The target is the phosphocarrier protein HPr.

Target sequence: MTEKTVEIKNKTGLHARPAALFVQAASKFSSQIWVEKENKKVNAKSIMGIMSLGVAQGNTVKLIADGSDEQEAIKALVDLIDSKFGEE

Starting nanobody, numbered sequentially along its chain: EVQLVESGGGVVQPGGSLRLSCAASGFTLSSYSMYWYRQAAGIERELIATILSTGLILYVDSVKGRFTISRDNSENTMYLQMNSLRAEDTGLYYCARDRVSGSRRFYWGQGTLVTVSS

Co-folded model of the target and the binder:
Amino acid sequence: MTEKTVEIKNKTGLHARPAALFVQAASKFSSQIWVEKENKKVNAKSIMGIMSLGVAQGNTVKLIADGSDEQEAIKALVDLIDSKFGEE
Amino acid sequence: EVQLVESGGGVVQPGGSLRLSCAASGFTLSSYSMYWYRQAAGIERELIATILSTGLILYVDSVKGRFTISRDNSENTMYLQMNSLRAEDTGLYYCARDRVSGSRRFYWGQGTLVTVSS
Repeated sequence: MTEKTVEIKNKTGLHARPAALFVQAASKFSSQIWVEKENKKVNAKSIMGIMSLGVAQGNTVKLIADGSDEQEAIKALVDLIDSKFGEE
Repeated sequence: EVQLVESGGGVVQPGGSLRLSCAASGFTLSSYSMYWYRQAAGIERELIATILSTGLILYVDSVKGRFTISRDNSENTMYLQMNSLRAEDTGLYYCARDRVSGSRRFYWGQGTLVTVSS
């Protein structure tokens, strides 16, 4: 199991297109993946789950991955977040 | 010096296809996350596809299934194959290199124009 706490820096947060890109990326991995904000933890492969978190710019989330590709999964998701989902 | 040069734009009918190229110099393309963006008149530049430094490929919903991103590391070039083109795909297409951790600089090409009209 690998965990990583990250700040969401893109303007839109984890809504709409960023949420869709995040879920698409998470779904490429066989590991179980969750995103946790405050006291709510959701399946990272669920668009409805991700959007329900209400993650906005400046919020901090915890990424949790458990499986054979858990380290690769966390690395890819952190890279996507750090790139601001391609937003300027 | 980091440079990105797009090519392959042109005029095409709806339903047609184009292949865009993004030739990179001054860096190894496969070591960075790379992006395709487009900009229609009066609209902010929008991301359409990415290939992350890990090799993971992602598309926005509006192009998924129609566009294919790829790269040729021996030529240090990224491609965008665009199929089933629509009028709303008209715009200036840019490739971009991601900023590295701690950097403030996104690197952009000059853009290549794609016009989809009958």

All structures and outcomes described here are computed predictions, plausible but not confirmed by measurement.

## Step 1: Tyr35Ser

Is the Tyr35Ser variant predicted to out-bind the starting nanobody, our template until something beats it?

Result: No, it falls far short. In the binder's CDR1 loop, Tyr35 rests against target Ser83 and hydrogen-bonds to it. With serine, no reliable binding pose emerges. Serine keeps a hydroxyl but probably cannot reach as far.

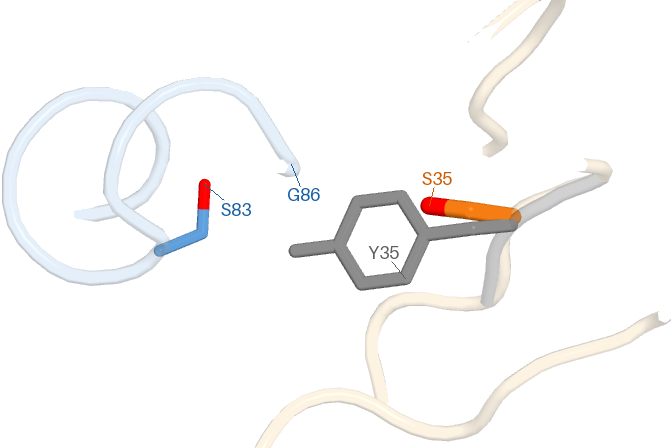
Tyr35Ser overlaid on the template's pose, with the old side chain gray, the new one orange, and target Ser83 and Gly86 blue. In every panel, a dashed line is a polar contact in that particular model; a bond that most other predictions lack is treated as absent in the text.

## Step 2: Leu56Arg

How would you describe the predicted impact of Leu56Arg on binding?

Result: Strongly negative, most likely. Leu56, in CDR2, lies against target Ala25 and Lys28, while the arginine variant cannot be placed with confidence. A long, positive side chain plausibly suits neither the small nonpolar alanine nor the positive lysine.

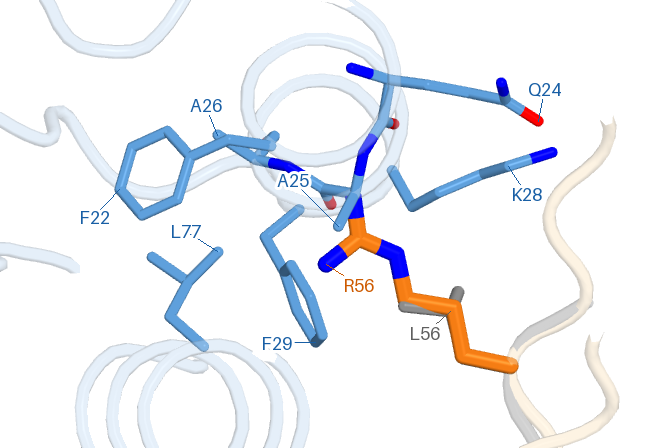
Leu56Arg overlaid on the template's pose, near target Ala25, Lys28 and Phe29.

## Step 3: Leu56Val, Tyr59Ala, Asp98Tyr

Do Leu56Val, Tyr59Ala and Asp98Tyr together make the modelled association less stable?

Result: No, it becomes more stable, and all three edits enter the template. Val56 keeps target Ala25 as a neighbour and trades Lys28 for Phe29. Ala59, also in CDR2, retains the backbone hydrogen bond to target Gln24. In CDR3, Asp98 touches only target Ser83, whereas Tyr98 also lies against Asp82 and bonds to its backbone.

Elsewhere, binder Arg45 gains a salt bridge to target Glu88, and binder Arg105 meets the like-charged target Lys84. Binder Glu46 loses its salt bridge to target Arg17, and binder Tyr37 its packing against target Gly86. This step alone cannot assign credit to any one edit.

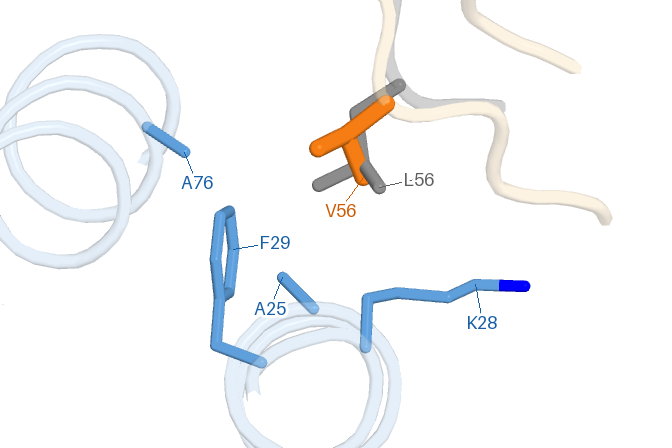
Leu56Val among target Ala25, Lys28, Phe29 and Ala76.

## Step 4: Arg105Gly

Is Arg105Gly expected to bind better than, worse than or the same as the template?

Result: Much worse. Although Arg105 in CDR3 sits near a like charge, it packs against target Lys84 and Glu88 and hydrogen-bonds to the backbone of Glu87 and Glu88. Glycine yields no dependable pose, perhaps because it removes those contacts and loosens the loop.

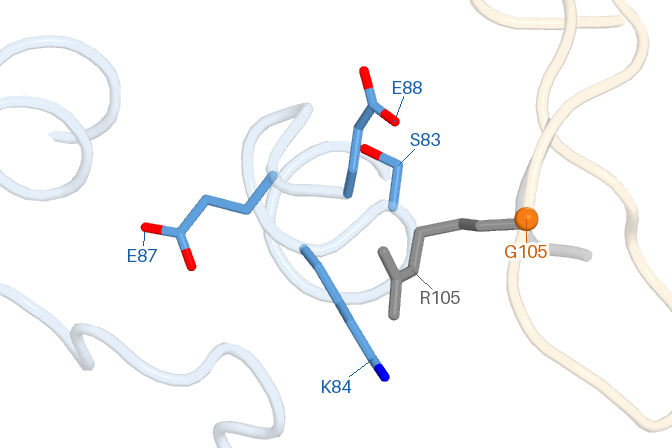
Arg105Gly overlaid on the template's pose, beside target Lys84, Glu87 and Glu88.

## Step 5: Tyr35Ser

Made in the present template, can Tyr35Ser deliver stronger predicted binding?

Result: No, it again falls far short. Here Tyr35 bonds to target Ser83 and leans on Gly86, and the serine variant has no convincing placement. The same outcome in two backgrounds suggests that the ring's bulk and reach matter.

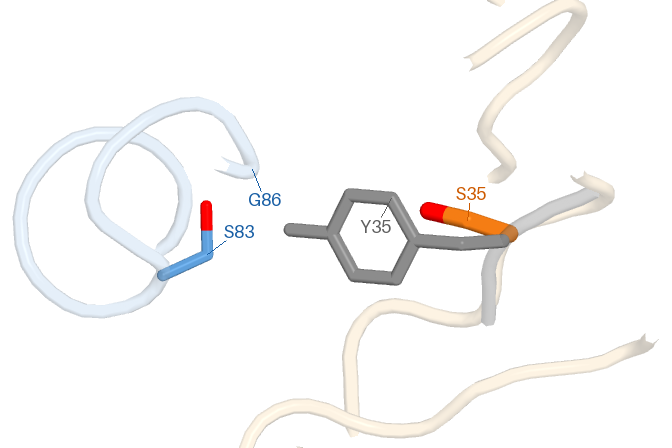
Tyr35Ser beside target Ser83 and Gly86.

## Step 6: Ser33Tyr

What impact on binding would you expect from Ser33Tyr?

Result: Very negative, according to the prediction. Ser33 in CDR1 only grazes target Asp79, yet tyrosine leaves the complex without a trustworthy pose. A light contact need not mean spare room, and the ring may simply be too large.

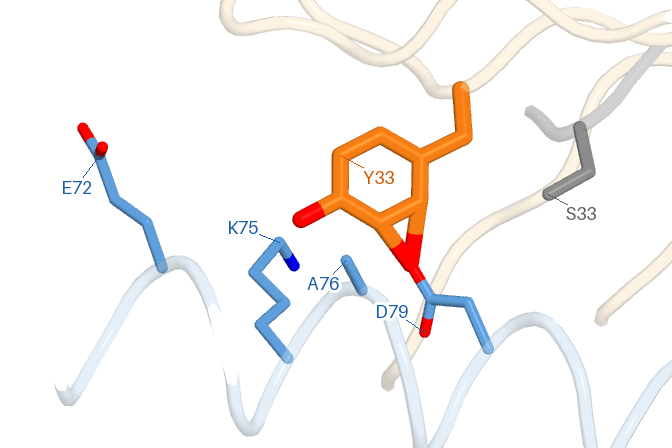
Ser33Tyr near target Glu72, Lys75, Ala76 and Asp79.

## Step 7: Ala59Tyr

Does Ala59Tyr make the computed association less stable?

Result: No, it becomes more stable, and Tyr59 returns to the template. Both residues make the same backbone hydrogen bond to target Gln24, so the contacts do not explain the gain. The ring may support the nanobody's own fold. Notice that a successful group of edits, as in step 3, can include one that is better undone.

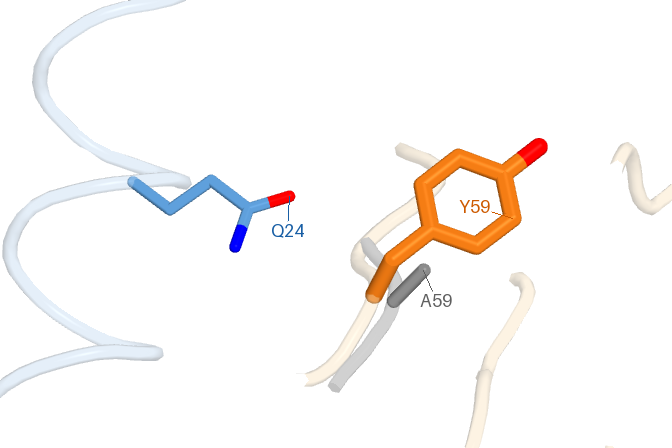
Ala59Tyr beside target Gln24.

## Step 8: Ser31Gly, Ser33Asn, Arg105Lys

With Ser31Gly, Ser33Asn and Arg105Lys, is predicted binding better, worse or the same?

Result: Far worse. In the template, Ser31 of CDR1 has no lasting target contact, Ser33 now hydrogen-bonds to target Asp79, and Arg105 touches target Lys84 and Glu88. The variant gives no reliable pose. Each edit looks mild, and lysine even preserves the charge, but their effects cannot be separated.

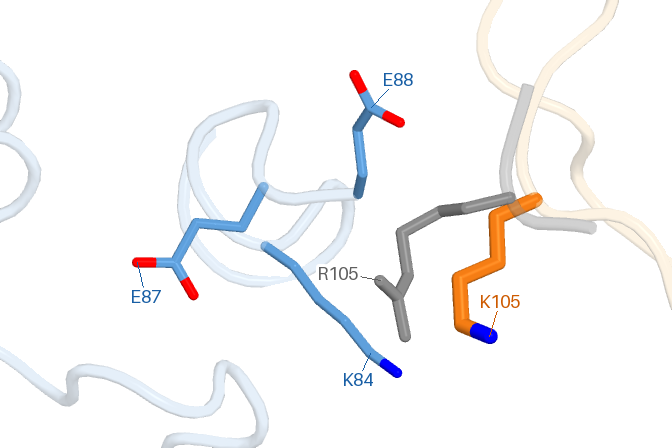
Arg105Lys overlaid on the template's pose, near target Lys84, Glu87 and Glu88.

## Step 9: Val56Leu

Should we expect the Val56Leu variant to out-bind the template?

Result: No, it is predicted to fall short. Leucine keeps valine's contacts with target Ala25 and Phe29 and adds Lys28. However, binder Tyr35, Leu52 and Leu58 lose their packing against target Gly86, Leu80 and Leu21, respectively. The longer side chain seems to gain locally while disturbing the wider fit, and this single edit supports keeping valine.

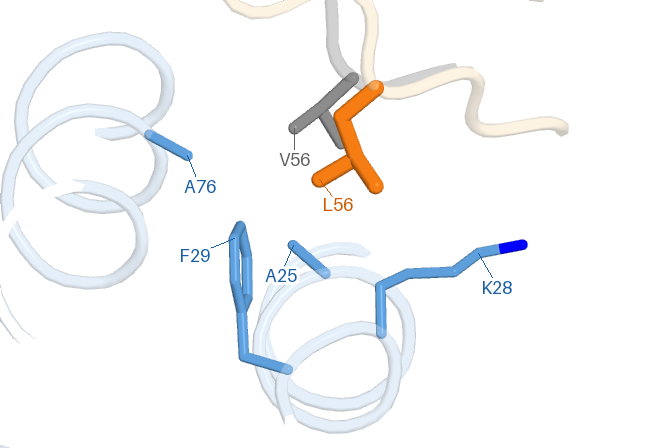
Val56Leu among target Ala25, Lys28, Phe29 and Ala76.

## Step 10: Ser53Tyr, Thr54Leu, Leu58Asn

How would you describe the joint impact of Ser53Tyr, Thr54Leu and Leu58Asn on modelled binding?

Result: Heavily negative, most likely. In CDR2, Ser53 bonds to target Asp79 through both backbone and side chain, Thr54 meets target Lys75 and Ala76, and Leu58 covers target Leu21, Gln24, Ala25 and Leu80. The variant cannot be positioned reliably. Crowding at 53 or a polar amide on a largely nonpolar patch could be responsible, though neither is isolated.

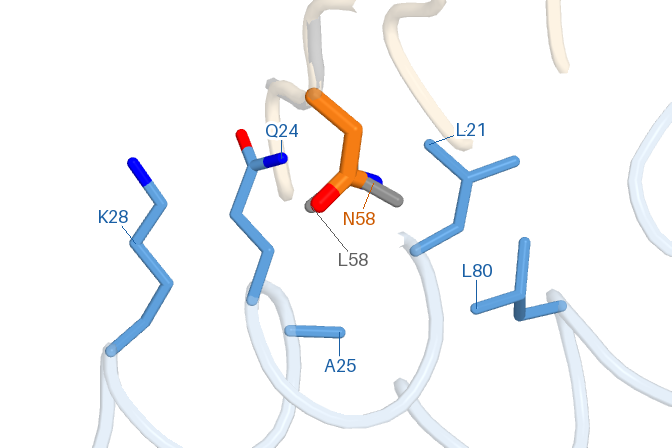
Leu58Asn overlaid on the template's pose, facing target Leu21, Gln24, Ala25 and Leu80.

## Step 11: Tyr98His

Does Tyr98His make the predicted complex less stable?

Result: Yes, much less stable. Histidine touches target Asp82 and Ser83 but lacks tyrosine's hydrogen bond to the Asp82 backbone. Binder Tyr35 also loses its hold on target Ser83 and Gly86, and framework Tyr37 its bond to the Gly86 backbone. The smaller, more polar ring apparently unsettles this whole part of the interface.

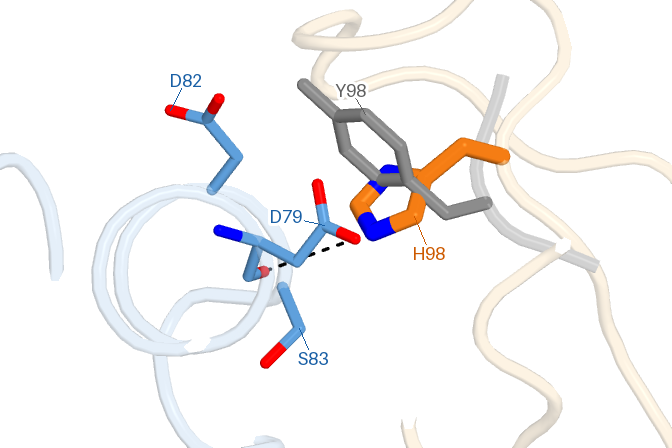
Tyr98His near target Asp79, Asp82 and Ser83, with the template overlaid on the variant's pose.

## Step 12: Ile57Thr

Is the Ile57Thr variant better, worse or the same as the template in computed binding?

Result: Better, and it becomes the template. Ile57 in CDR2 merely brushes target Gln24 and Lys28, whereas Thr57 makes a backbone hydrogen bond to Lys28. Since that bond uses the binder's main chain, threonine probably helps indirectly, keeping a branched shape while letting the backbone settle into place.

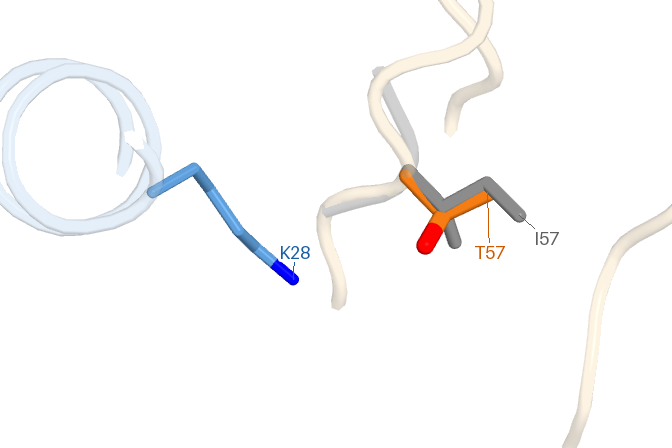
Ile57Thr beside target Lys28.

## Step 13: Ser53Gly, Val56Ile, Arg105Tyr

Can a variant with Ser53Gly, Val56Ile and Arg105Tyr beat the template's predicted binding?

Result: No, it trails by a wide margin. Gly53 keeps the backbone bond to target Asp79 but loses the side-chain one. Ile56 adds target Lys28 to valine's contact with Phe29. Tyr105 rests on target Lys84, where arginine in this template only skims Glu88. The missing hydroxyl and extra bulk at 56 are reasonable suspects, but any of the three edits may contribute.

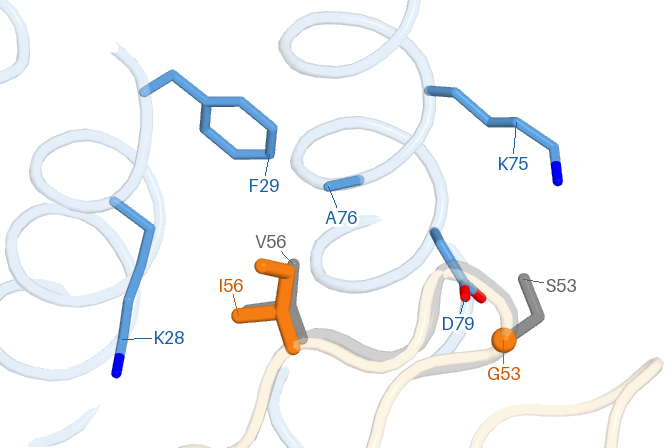
Val56Ile and Ser53Gly with target Lys28, Phe29, Lys75, Ala76 and Asp79.

## Step 14: Thr54Leu, Tyr98Ala, Arg104Pro

What is the expected impact of Thr54Leu, Tyr98Ala and Arg104Pro on binding?

Result: Negative, most likely. Leu54 touches target Lys75 and Ala76, as threonine does, and position 104 in CDR3 has no persistent target contact with either residue. Ala98 gives up tyrosine's packing against target Ser83 and Lys84. That is the visible loss, although proline could also reshape the loop.

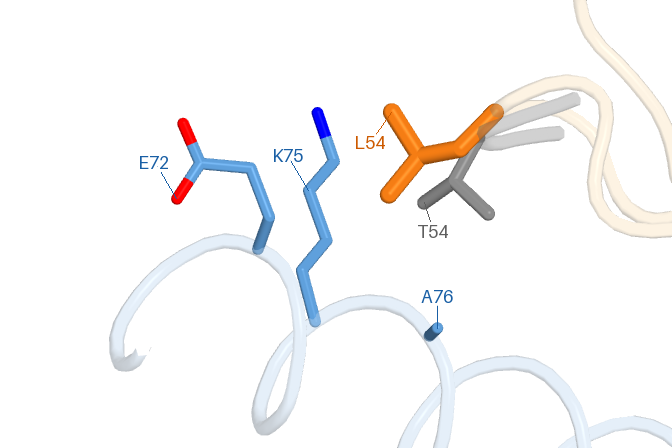
Thr54Leu near target Glu72, Lys75 and Ala76.

## Step 15: Ser33Asn, Thr54Val, Arg104Ser

Do Ser33Asn, Thr54Val and Arg104Ser make the modelled association less stable?

Result: Yes, far less stable. Asn33 replaces serine's bond to target Asp79 with bonds to that residue's backbone and to Ser83. Val54 still meets target Lys75 and Ala76, and Ser104 remains without a steady partner.

Binder Arg105 gains contact with target Lys84 as binder Tyr98 loses it. Binder Leu52 also leaves target Leu80, and binder Ser53 loses its backbone bond to Asp79. Asparagine may be making its bonds at its neighbours' expense, but it is not tested alone.

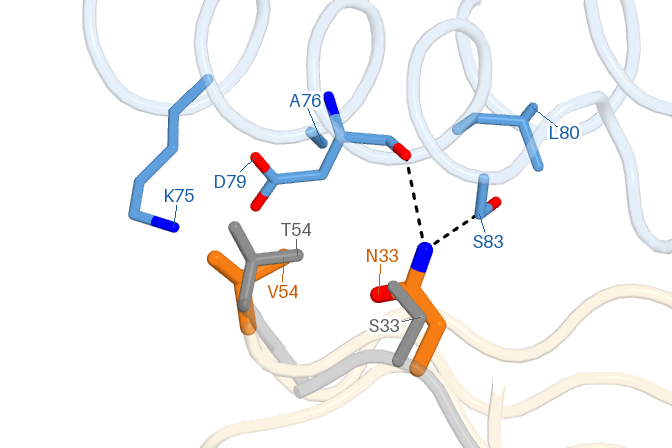
Thr54Val and Ser33Asn with target Lys75, Ala76, Asp79, Leu80 and Ser83.

## Step 16: Ser53Asp

Would you predict Ser53Asp to bind better, worse or the same?

Result: Much worse in the prediction. Ser53 holds target Asp79 with both backbone and hydroxyl, and the aspartate variant has no credible pose. The likely reason is that a hydrogen-bond donor becomes a negative charge facing another negative charge.

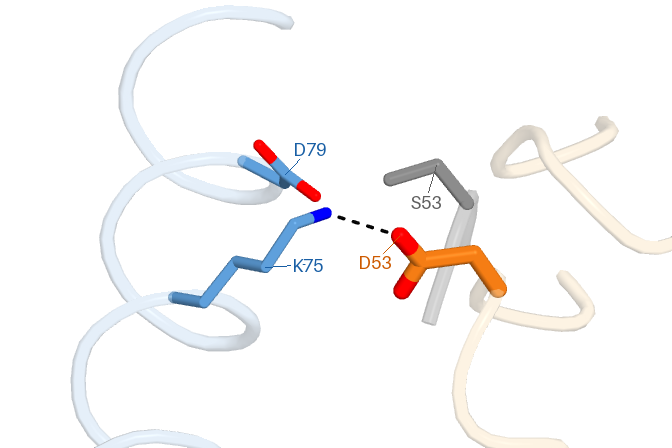
Ser53Asp beside target Lys75 and Asp79.

## Step 17: Phe106Lys

Is the Phe106Lys variant computed to out-bind the template?

Result: No, it falls short. Phe106 in CDR3 lies along target Gly86, Glu87 and Glu88, which lysine hardly touches. A positive charge looks attractive beside glutamates, but this end of the target appears to prefer a broad ring to rest against.

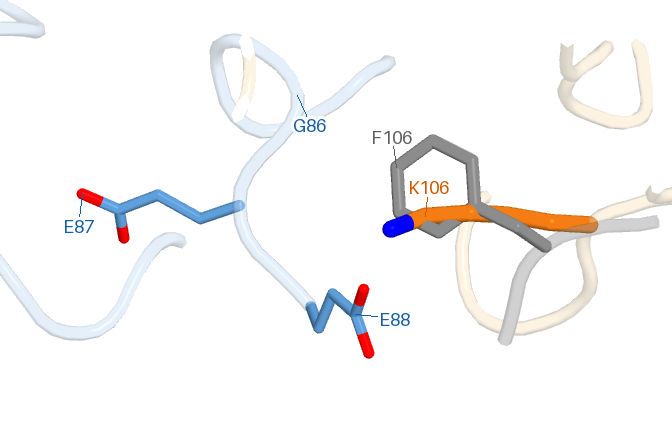
Phe106Lys alongside target Gly86, Glu87 and Glu88.

## Step 18: Tyr98Pro

How would you describe the effect of Tyr98Pro on predicted binding?

Result: Negative, most likely. Tyrosine presses against target Ser83 and Lys84, while proline makes only glancing contact with Ser83. Lost packing is the simplest interpretation, and proline's constrained backbone may add to the cost.

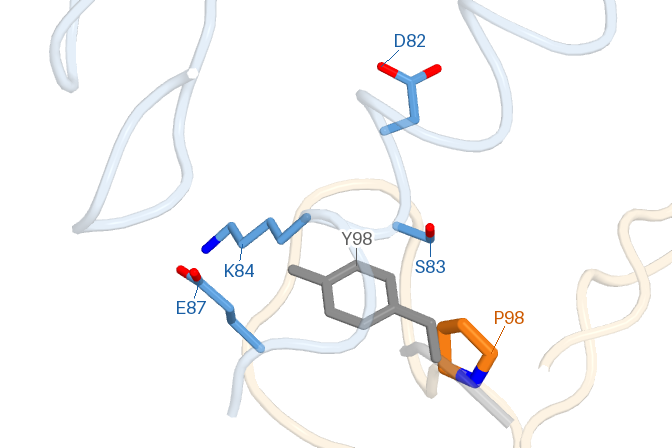
Tyr98Pro near target Asp82, Ser83, Lys84 and Glu87.

## Step 19: Tyr98Thr

Does Tyr98Thr make the computed association less stable?

Result: Yes, by a large margin. Threonine keeps contact with target Ser83 but not Lys84. Binder Val56 picks up target Lys28, but binder Leu52 loses target Leu80, and binder Ser53 and Thr57 lose their backbone bonds to target Asp79 and Lys28. As with histidine, the disturbance spreads, which may explain why both fare worse than proline.

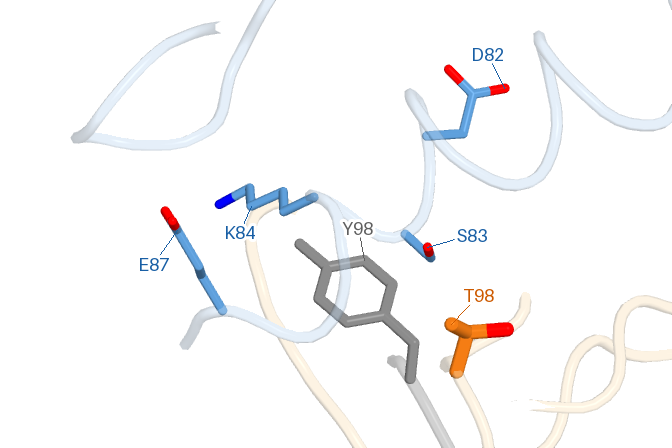
Tyr98Thr near target Asp82, Ser83, Lys84 and Glu87.

## What does HPr want from a binder?

The best design overall is the template from step 12, which differs from the start by Leu56Val, Ile57Thr and Asp98Tyr. It is predicted to bind far better than the start, with moderate confidence in its modelled interface.

Final sequence: EVQLVESGGGVVQPGGSLRLSCAASGFTLSSYSMYWYRQAAGIERELIATILSTGVTLYVDSVKGRFTISRDNSENTMYLQMNSLRAEDTGLYYCARYRVSGSRRFYWGQGTLVTVSS

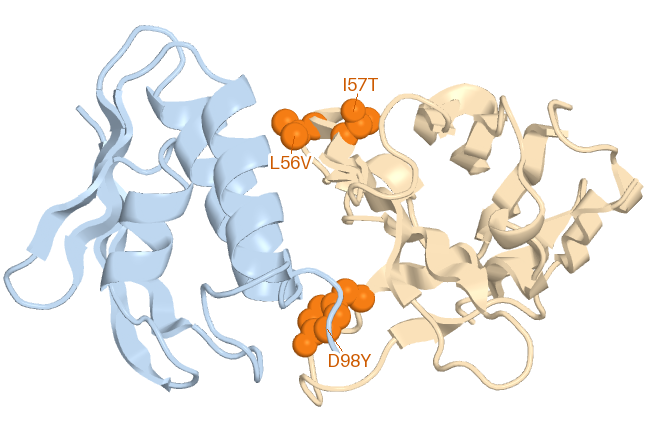
The final complex, with HPr pale blue, the nanobody pale orange, and the Leu56Val, Ile57Thr and Asp98Tyr side chains as orange spheres.

The predictions favor small hydrogen-bond donors around the target's helical Asp79, supplied by binder Ser33 and Ser53. Nearby, they favor closely fitted packing: binder Leu52 on target Ala76 and Leu80, Thr54 on target Lys75 and Ala76, Leu58 on target Gln24, Ala25 and Leu80, and a compact Val56 on target Phe29. Binder Thr57 and Tyr59 are preferred to isoleucine and alanine, even though they bond to target Lys28 and Gln24 through the backbone.

Toward the target's C-terminal end, from Ser83 to Glu88, the predictions favor large aromatic side chains. Binder Tyr35 and Tyr37 provide hydrogen bonds, while Tyr98 and Phe106 provide packing surface. Binder Arg105 is worth keeping too, although only its change to glycine is tested alone.

In the binder, the predictions argue against a large ring at 33, a negative charge at 53, a longer or positive side chain at 56, and giving up the large rings at 35, 98 or 106. They favor edits that preserve the fit across the whole site over those that add one contact and loosen others.